Fitting a minibinder to a hydrophobic site with a charged rim

A broad patch of leucine, isoleucine, valine and methionine side chains, bordered by arginines, lysines and glutamates, poses two problems at once. A binder must cover the nonpolar surface without gaps or crowding, and it must accommodate the charges around the edge. The site belongs to a putative polyhydroxyalkanoic acid system protein from Hydrocarboniphaga, and the sequence shown may be one domain of it.

Target sequence: MADIEVVRAHGRSVAEARQIVDGLIGKLAKEFDLKHAWDGDTLKFERSGLSGQMAITAQDVKISAKLGMLLKPMKGRIEKEILGMLDRKLA

The starting design is a 74-residue minibinder with two helices joined by a loop.

Starting sequence: QEEEEELEEIEEEAMEGARRFWADFAAEVRAEARRNGHLASLVEDILDLLHPLAELLYMARYMEKKLKELKQQQ

The two are predicted to dock like this:
Amino acid sequence: MADIEVVRAHGRSVAEARQIVDGLIGKLAKEFDLKHAWDGDTLKFERSGLSGQMAITAQDVKISAKLGMLLKPMKGRIEKEILGMLDRKLA
Amino acid sequence: QEEEEELEEIEEEAMEGARRFWADFAAEVRAEARRNGHLASLVEDILDLLHPLAELLYMARYMEKKLKELKQQQ
């Protein structure tokens, strides 16, 4: 089971959302040594300590991630950080 | 004792660093999108989608690096 699940609605087509995600994931992969690959409209990703997938549908995007041993104890703090991301829209 | 305090400090540093990384990354993405004429709402939607992943990636790298440093100290 995933340690972290995030679901966000989007107002785009699957193709448009996928294209933009693909462009930005490339930047992140260079920064963090992230392996990634598309399986249909699902982006699978992996690096040491973190793995998961981003599944794109016509209605939403779901991120499911498993935390490695170093991050797993931080799960509660990470979940609070994700909730706080909604509050930082105005930055 | 000291190791526990250092671990808590390292975890806080990881989270603070992740927030800073994201702020810089998002600012650069927004600037690039403005130069290319992309709609701001589209850019913000995608940044919102990637934000959690980007911070997780930063924290994973940071914690791995710091664990290696602690092992070398011992």

All structures and outcomes here come from computation, and none has been measured in the laboratory. Each trial makes mutations in the binder and is compared with the running best, which at first is the starting design.

1. Binder Met63, late in the second helix, touches target Leu70 and Met74, and binder Leu67 also meets target Leu70. What do M63I and L67A do? Result: The pair is predicted to be tolerated, with no clear gain, so the starting design remains the running best. Both new residues keep the same partners, although binder Ala60 loses contact with target Arg47. This end of the interface seems to accept some variety in nonpolar shape.

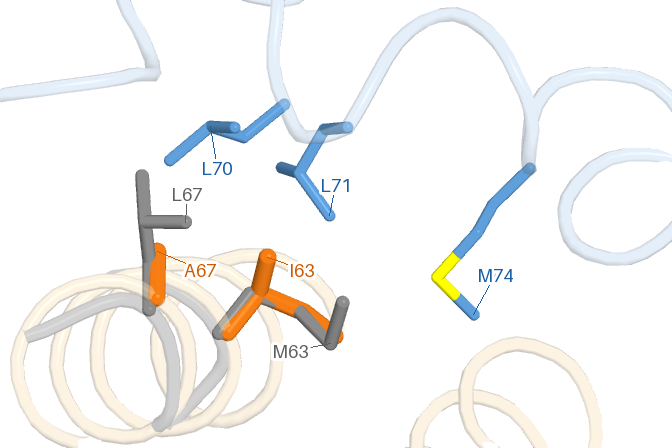
M63I and L67A are shown with old side chains in gray, new ones in orange, and target Leu70, Leu71 and Met74 in blue. Dashes in these pictures mark polar contacts in a single prediction; the discussion ignores those that don't recur across predictions.

2. Binder Glu12, in the first helix, only grazes target Arg77, while binder Leu56, in the second, rests against target Leu50 and Ile78. How do E12Y and L56F fare? Result: Predicted affinity rises, and both mutations enter the running best. The tyrosine remains marginal, but the phenylalanine reaches target Ile4, Leu67, Leu71, Lys75 and Ile78. Wider nonpolar coverage may outweigh the loss of salt bridges from binder Glu11 and Asp45 to target Arg77 and Arg12, respectively, though neither mutation is tested alone.

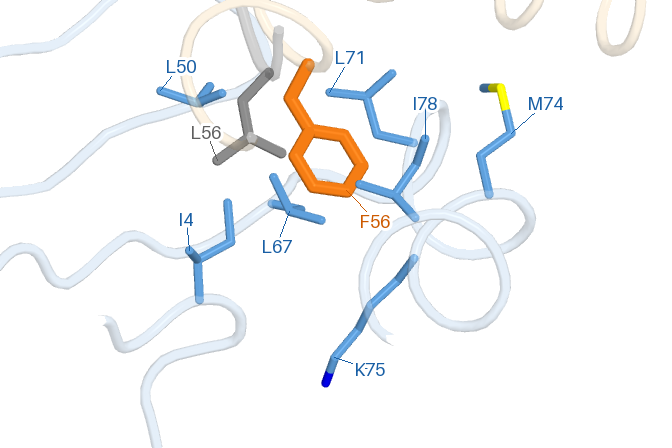
L56F is shown among target Ile4, Leu50, Leu67, Leu71, Met74, Lys75 and Ile78.

3. Binder Glu11 lies against target Met74, and binder Leu39, in the loop, against target Arg12. What follows from E11K and L39K? Result: Predicted affinity falls, and the running best stands. Binder Lys11 keeps the methionine contact, while binder Lys39 puts a positive charge beside target Arg12. Repulsion there is a plausible cause.

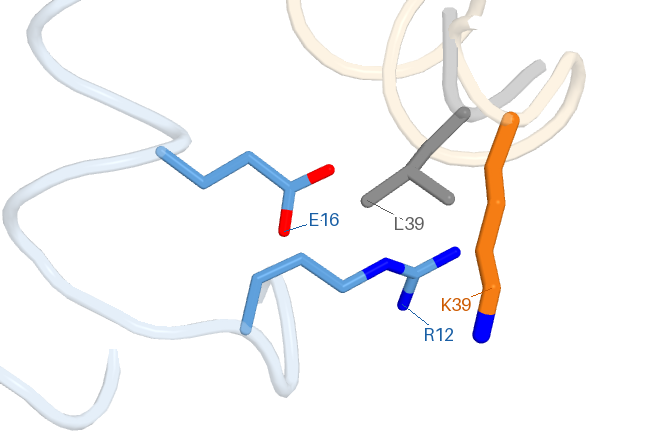
L39K is shown with target Arg12 and Glu16.

4. Early in the second helix, binder Leu47 brushes target Leu24, and binder Leu49 sits on target strand residues Val6, Val7, Arg8, Met54, Val61 and Ile63. What is the effect of L47A with L49F? Result: The pair is predicted to be severely damaging and is dropped. The alanine stays peripheral, and the ring keeps leucine's partners and adds target Lys62. However, binder Asp48 loses its salt bridge to target Arg8. A rigid ring may fit poorly against the strands, or the alanine may weaken the binder's own packing.

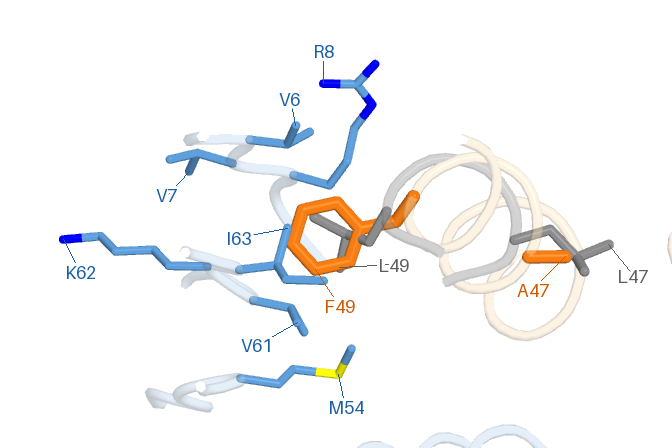
L49F and L47A are shown with target Val6, Val7, Arg8, Met54, Val61, Lys62 and Ile63.

5. Binder Phe56 touches target Ile4, Leu67, Leu71, Lys75 and Ile78. Binder Arg61 lies against target Phe32 and holds target Glu31 through a salt bridge and a hydrogen bond to its backbone. What happens with F56L and R61K? Result: Predicted affinity falls, so neither is kept. The leucine reaches only target Leu50 and Ile78. The lysine retains the hydrogen bond and the ring contact but loses the salt bridge, perhaps because it lacks arginine's broad, forked tip. Either change could be responsible.

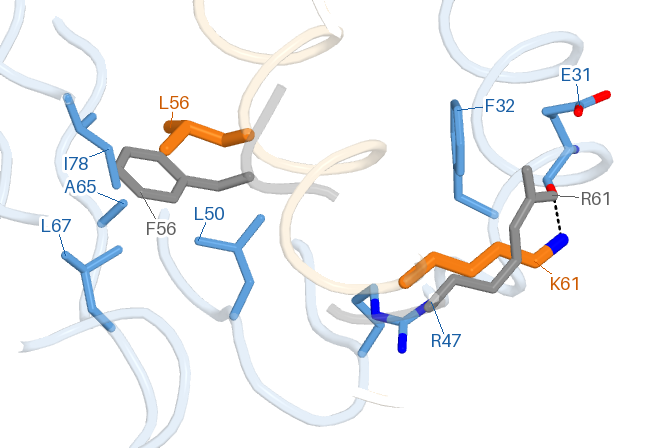
F56L and R61K are shown with target Glu31, Phe32, Arg47, Leu50, Leu67 and Ile78.

6. Binder Arg19 forms a salt bridge with target Glu81 but is also near the positive target Arg77. Binder Leu42, just after the loop, nestles among target His10, Arg12, Glu16, Ala17 and Ile20. How does the design respond to R19V and L42F? Result: The mutations are predicted to be damaging and are set aside. Valine hardly reaches target Glu81, and the ring gains no partner while losing target Glu16. The missing salt bridge may cost more than the relief from repulsion returns.

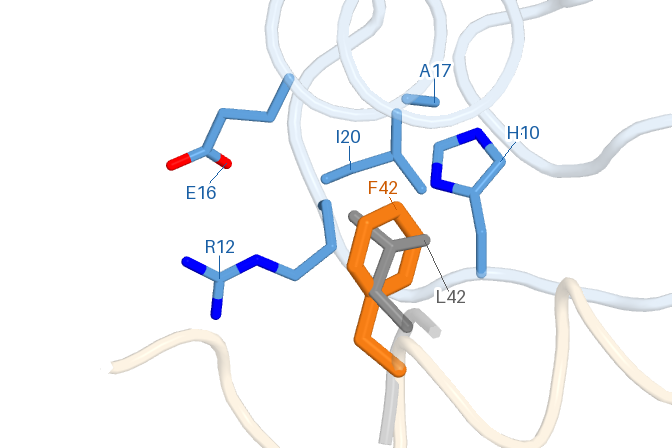
L42F is shown among target His10, Arg12, Glu16, Ala17 and Ile20.

7. Binder Leu39 touches target Arg12, and binder Ala54, midway along the second helix, faces target Leu28. What do L39Q and A54Y bring? Result: The running best stays, because predicted affinity falls. The glutamine keeps its partner and adds a backbone hydrogen bond with target Glu16, and the tyrosine adds target Phe32. Meanwhile, binder Phe21 loses target Leu28 and Glu31, which suggests that the tyrosine displaces a ring already covering this patch.

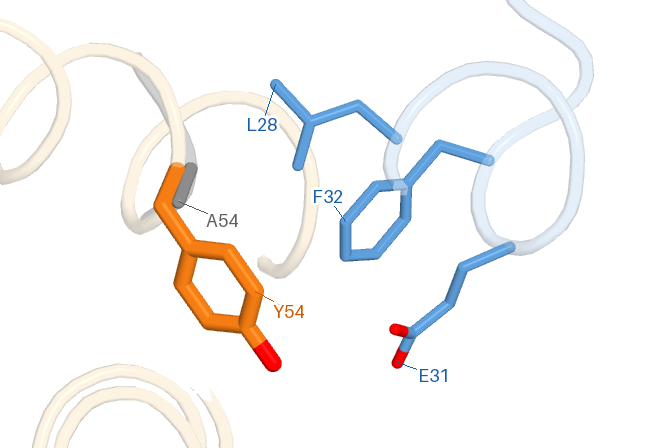
A54Y is shown beside target Leu28, Glu31 and Phe32.

8. Binder Glu11 touches target Met74, while binder Ser41, near the start of the second helix, has no consistent partner on the target. What comes of E11R and S41E? Result: The pair is predicted to be advantageous and joins the running best. The arginine still touches target Met74, and the glutamate finds no lasting partner. Binder Arg19 is no longer close to target Arg77, which may ease repulsion, but the mutated residues' own contacts do not explain the gain.

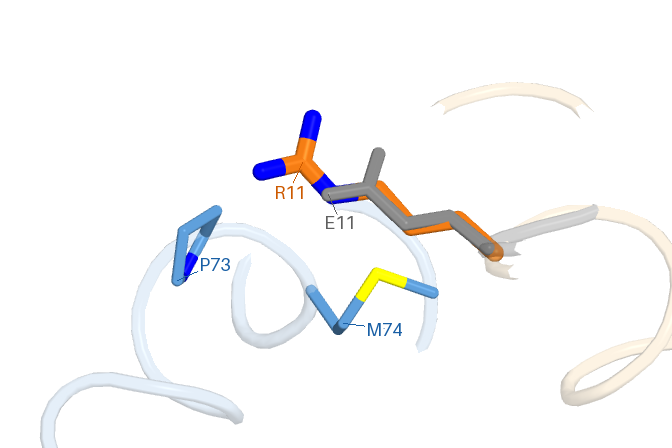
E11R is shown with target Pro73 and Met74.

9. Binder Val43 and Ile46 both meet Ile20 on a target helix, and the latter also meets target Val21. How do V43M and I46L compare? Result: Predicted affinity is about level, and the running best is unchanged. Both new residues keep target Ile20, and the leucine trades target Val21 for Val61. Binder Asp48 loses its salt bridge to target Arg8. Preserved nonpolar coverage probably explains the tolerance.

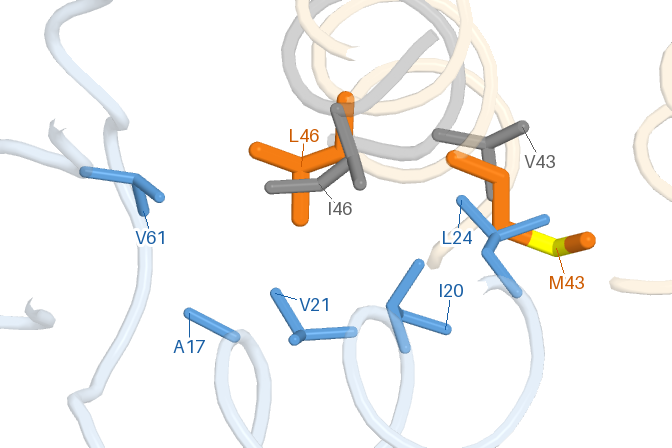
I46L and V43M are shown with target Ala17, Ile20, Val21, Leu24 and Val61.

10. Binder Glu44 makes no regular contact with the target, whereas binder Leu50 sits against target Leu24, Ile25, Leu28 and Met54. What do E44Q and L50F do? Result: They are predicted to be damaging and are not carried forward. The glutamine remains unengaged. The ring adds target Val21, but binder Ile46 loses that same partner, and binder Leu42 loses target His10 and Ala17. The added bulk appears to disturb its neighbors.

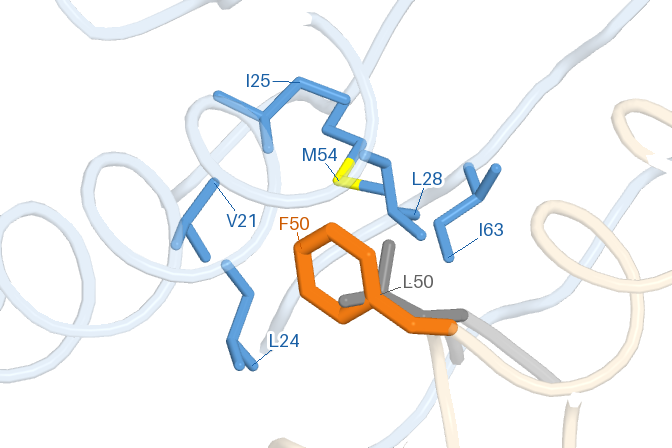
L50F is shown among target Val21, Leu24, Ile25, Leu28, Met54 and Ile63.

11. Binder Met63 touches target Leu70, and binder Glu64 makes a salt bridge to target Arg47 and a hydrogen bond to target Ser48. What happens with M63E and E64R? Result: Predicted affinity falls sharply, and both are discarded. The new glutamate pairs with target Arg77, but the new arginine merely skims target Leu70, and binder Arg11 and Met15 lose target Met74. Reversing the charge that faces target Arg47 and removing a nonpolar contact probably both contribute.

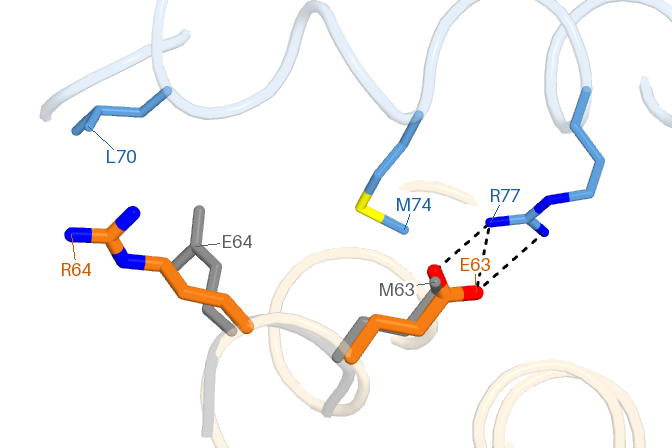
M63E and E64R are shown with target Leu70, Met74 and Arg77, with the earlier binder superimposed on the variant's pose.

12. Binder Phe21, in the first helix, covers target Leu28, Glu31 and Phe32, and binder His51, in the second, touches target Ile82. What follows from F21G and H51D? Result: The pair is predicted to be highly damaging, leaving the running best in place. The variant cannot be placed reliably on the target, so its contacts are unknown. Glycine removes the ring and tends to destabilize helices, while aspartate is costly to bury beside isoleucine. Either could account for the loss.

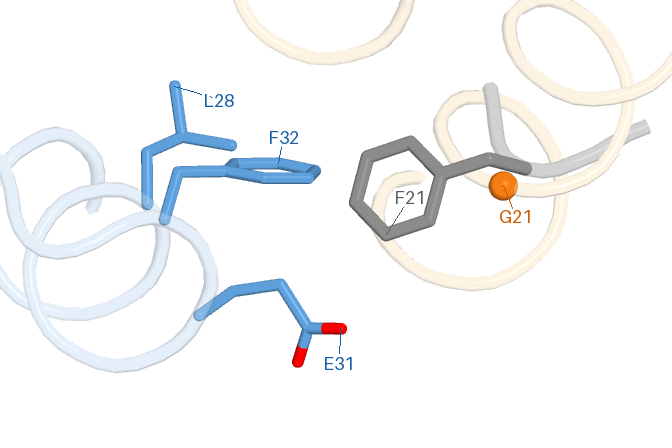
F21G is shown with target Leu28, Glu31 and Phe32, with the variant superimposed on the earlier design's pose.

13. Binder Glu44 has no stable partner on the target, and binder Leu49 lies on target Val6, Val7, Arg8, Met54, Val61 and Ile63. How do E44L and L49K fare? Result: There is a steep fall in predicted affinity, and neither is kept. The binder shifts, the lysine retains only target Val61, and the new leucine remains unengaged. Even the distant salt bridge from binder Arg19 to target Glu81 disappears. The likely cause is the cost of stripping water from a charge to place it on largely nonpolar strands.

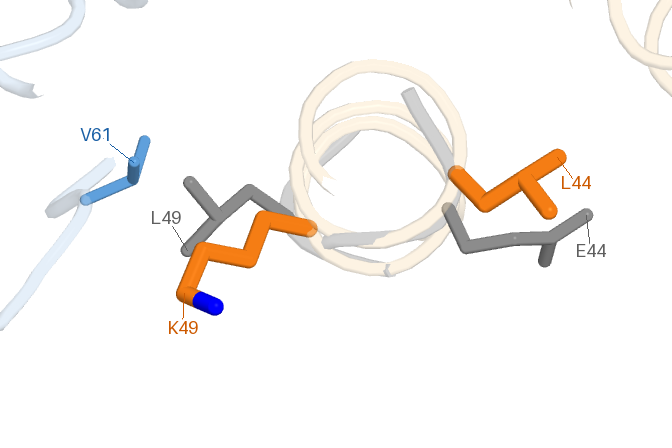
L49K and E44L are shown with target Val61, with the earlier binder superimposed on the variant's pose.

14. Binder Arg11 touches target Met74, and binder Tyr58 rests against target Phe32. What is the effect of R11F with Y58V? Result: This combination is predicted to be strongly damaging and is dropped. The phenylalanine reaches target Met74, Arg77 and Ile78, and the valine still meets target Phe32, but binder Met15 moves from target Met74 and Arg77 to Glu81. The new ring may crowd that binder methionine, and valine, smaller and less suited to helices, may be a poor substitute for tyrosine.

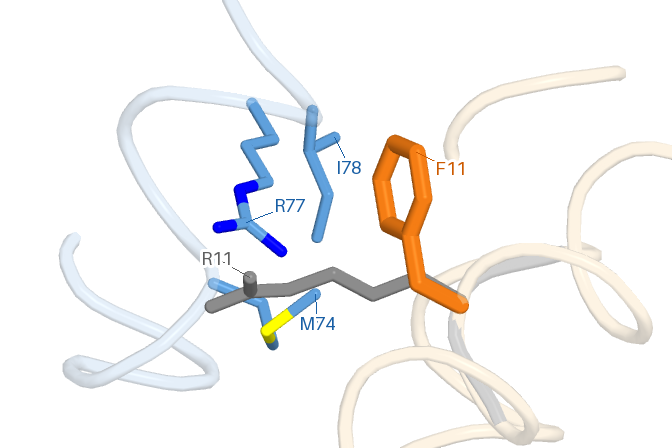
R11F is shown with target Met74, Arg77 and Ile78, with the earlier binder superimposed on the variant's pose.

15. In the first helix, binder Phe25 lies across target Lys27 and Leu28, and binder Glu32 forms a salt bridge with that lysine. What do F25V and E32Q change? Result: Predicted affinity falls, and the running best holds. Neither replacement stays in touch with the target, and binder Leu50 loses target Ile25 and Leu28. Valine is presumably too short and glutamine lacks the charge, but their effects cannot be separated.

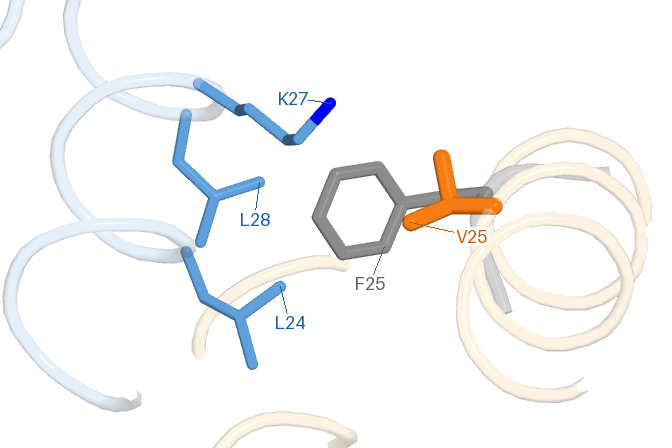
F25V is shown beside target Leu24, Lys27 and Leu28.

16. Binder Asp45 makes only glancing contact with target Arg8, Ala9 and His10, while binder Phe56 touches target Ile4, Leu67, Leu71, Met74, Lys75 and Ile78. What comes of D45I and F56L? Result: Predicted affinity rises, and the variant becomes the running best. The isoleucine settles against target Arg8 and His10, and the leucine meets target Leu50, Leu67, Leu71 and Ile78. Since F56L also appears in the unfavorable trial 5, the isoleucine's packing is a tempting explanation. However, the backgrounds and accompanying mutations differ, and the leucine reaches further here, so the credit stays with the pair.

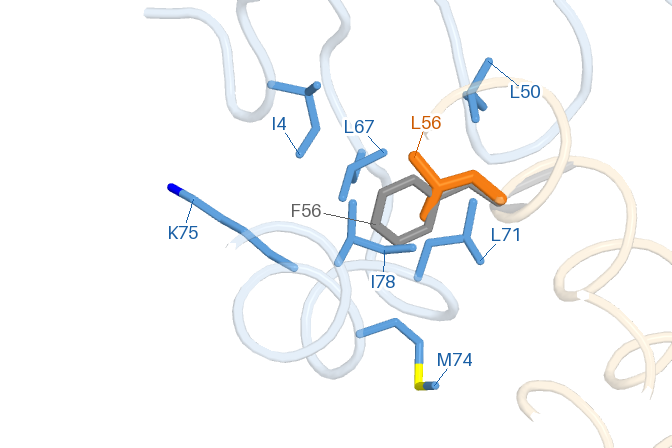
F56L is shown among target Ile4, Leu50, Leu67, Leu71, Met74, Lys75 and Ile78.

The design from trial 16 is the best overall, with a confidently modelled interface and a predicted affinity far above that of the start. It carries E11R, E12Y, S41E and D45I, and binder position 56 is leucine again.

Final sequence: QEEEEELEEIRYEAMEGARRFWADFAAEVRAEARRNGHLAELVEIILDLLHPLAELLYMARYMEKKLKELKQQQ

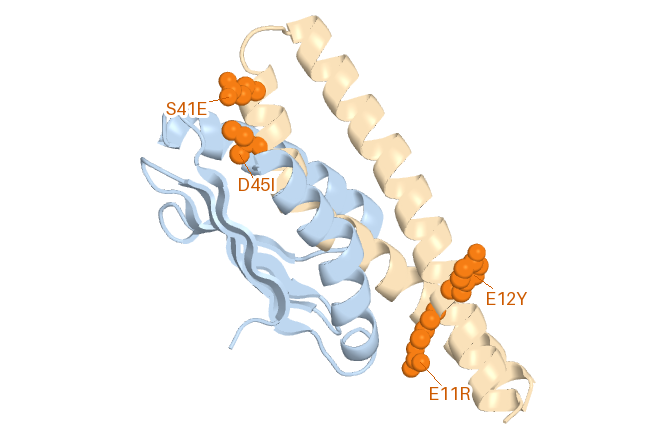
The final complex is shown with the target in pale blue, the binder in pale orange, and side chains that differ from the start as orange spheres.

Because the mutations come in pairs, preferences at single positions are inferences. The predictions favor a mostly aliphatic face on the binder's second helix, with Leu49 on the target's strands, Leu42 and Leu50 against a target helix, and a small Ala54 beside target Leu28. Binder positions 43, 46, 63 and 67 accept other nonpolar side chains, and isoleucine appears to suit position 45. Both leucine and phenylalanine occur at binder position 56 in improved designs. Aromatic rings are favored at binder positions 21, 25 and 58, around target Leu28 and Phe32.

At the rim, the predictions favor complementary charges: binder Arg19 with target Glu81, binder Glu32 with target Lys27, binder Arg61 with target Glu31, and binder Glu64 with target Arg47. They disfavor new charges on the nonpolar surface, positive residues facing target Arg12 or Arg47, and rings that gain contacts by displacing their neighbors.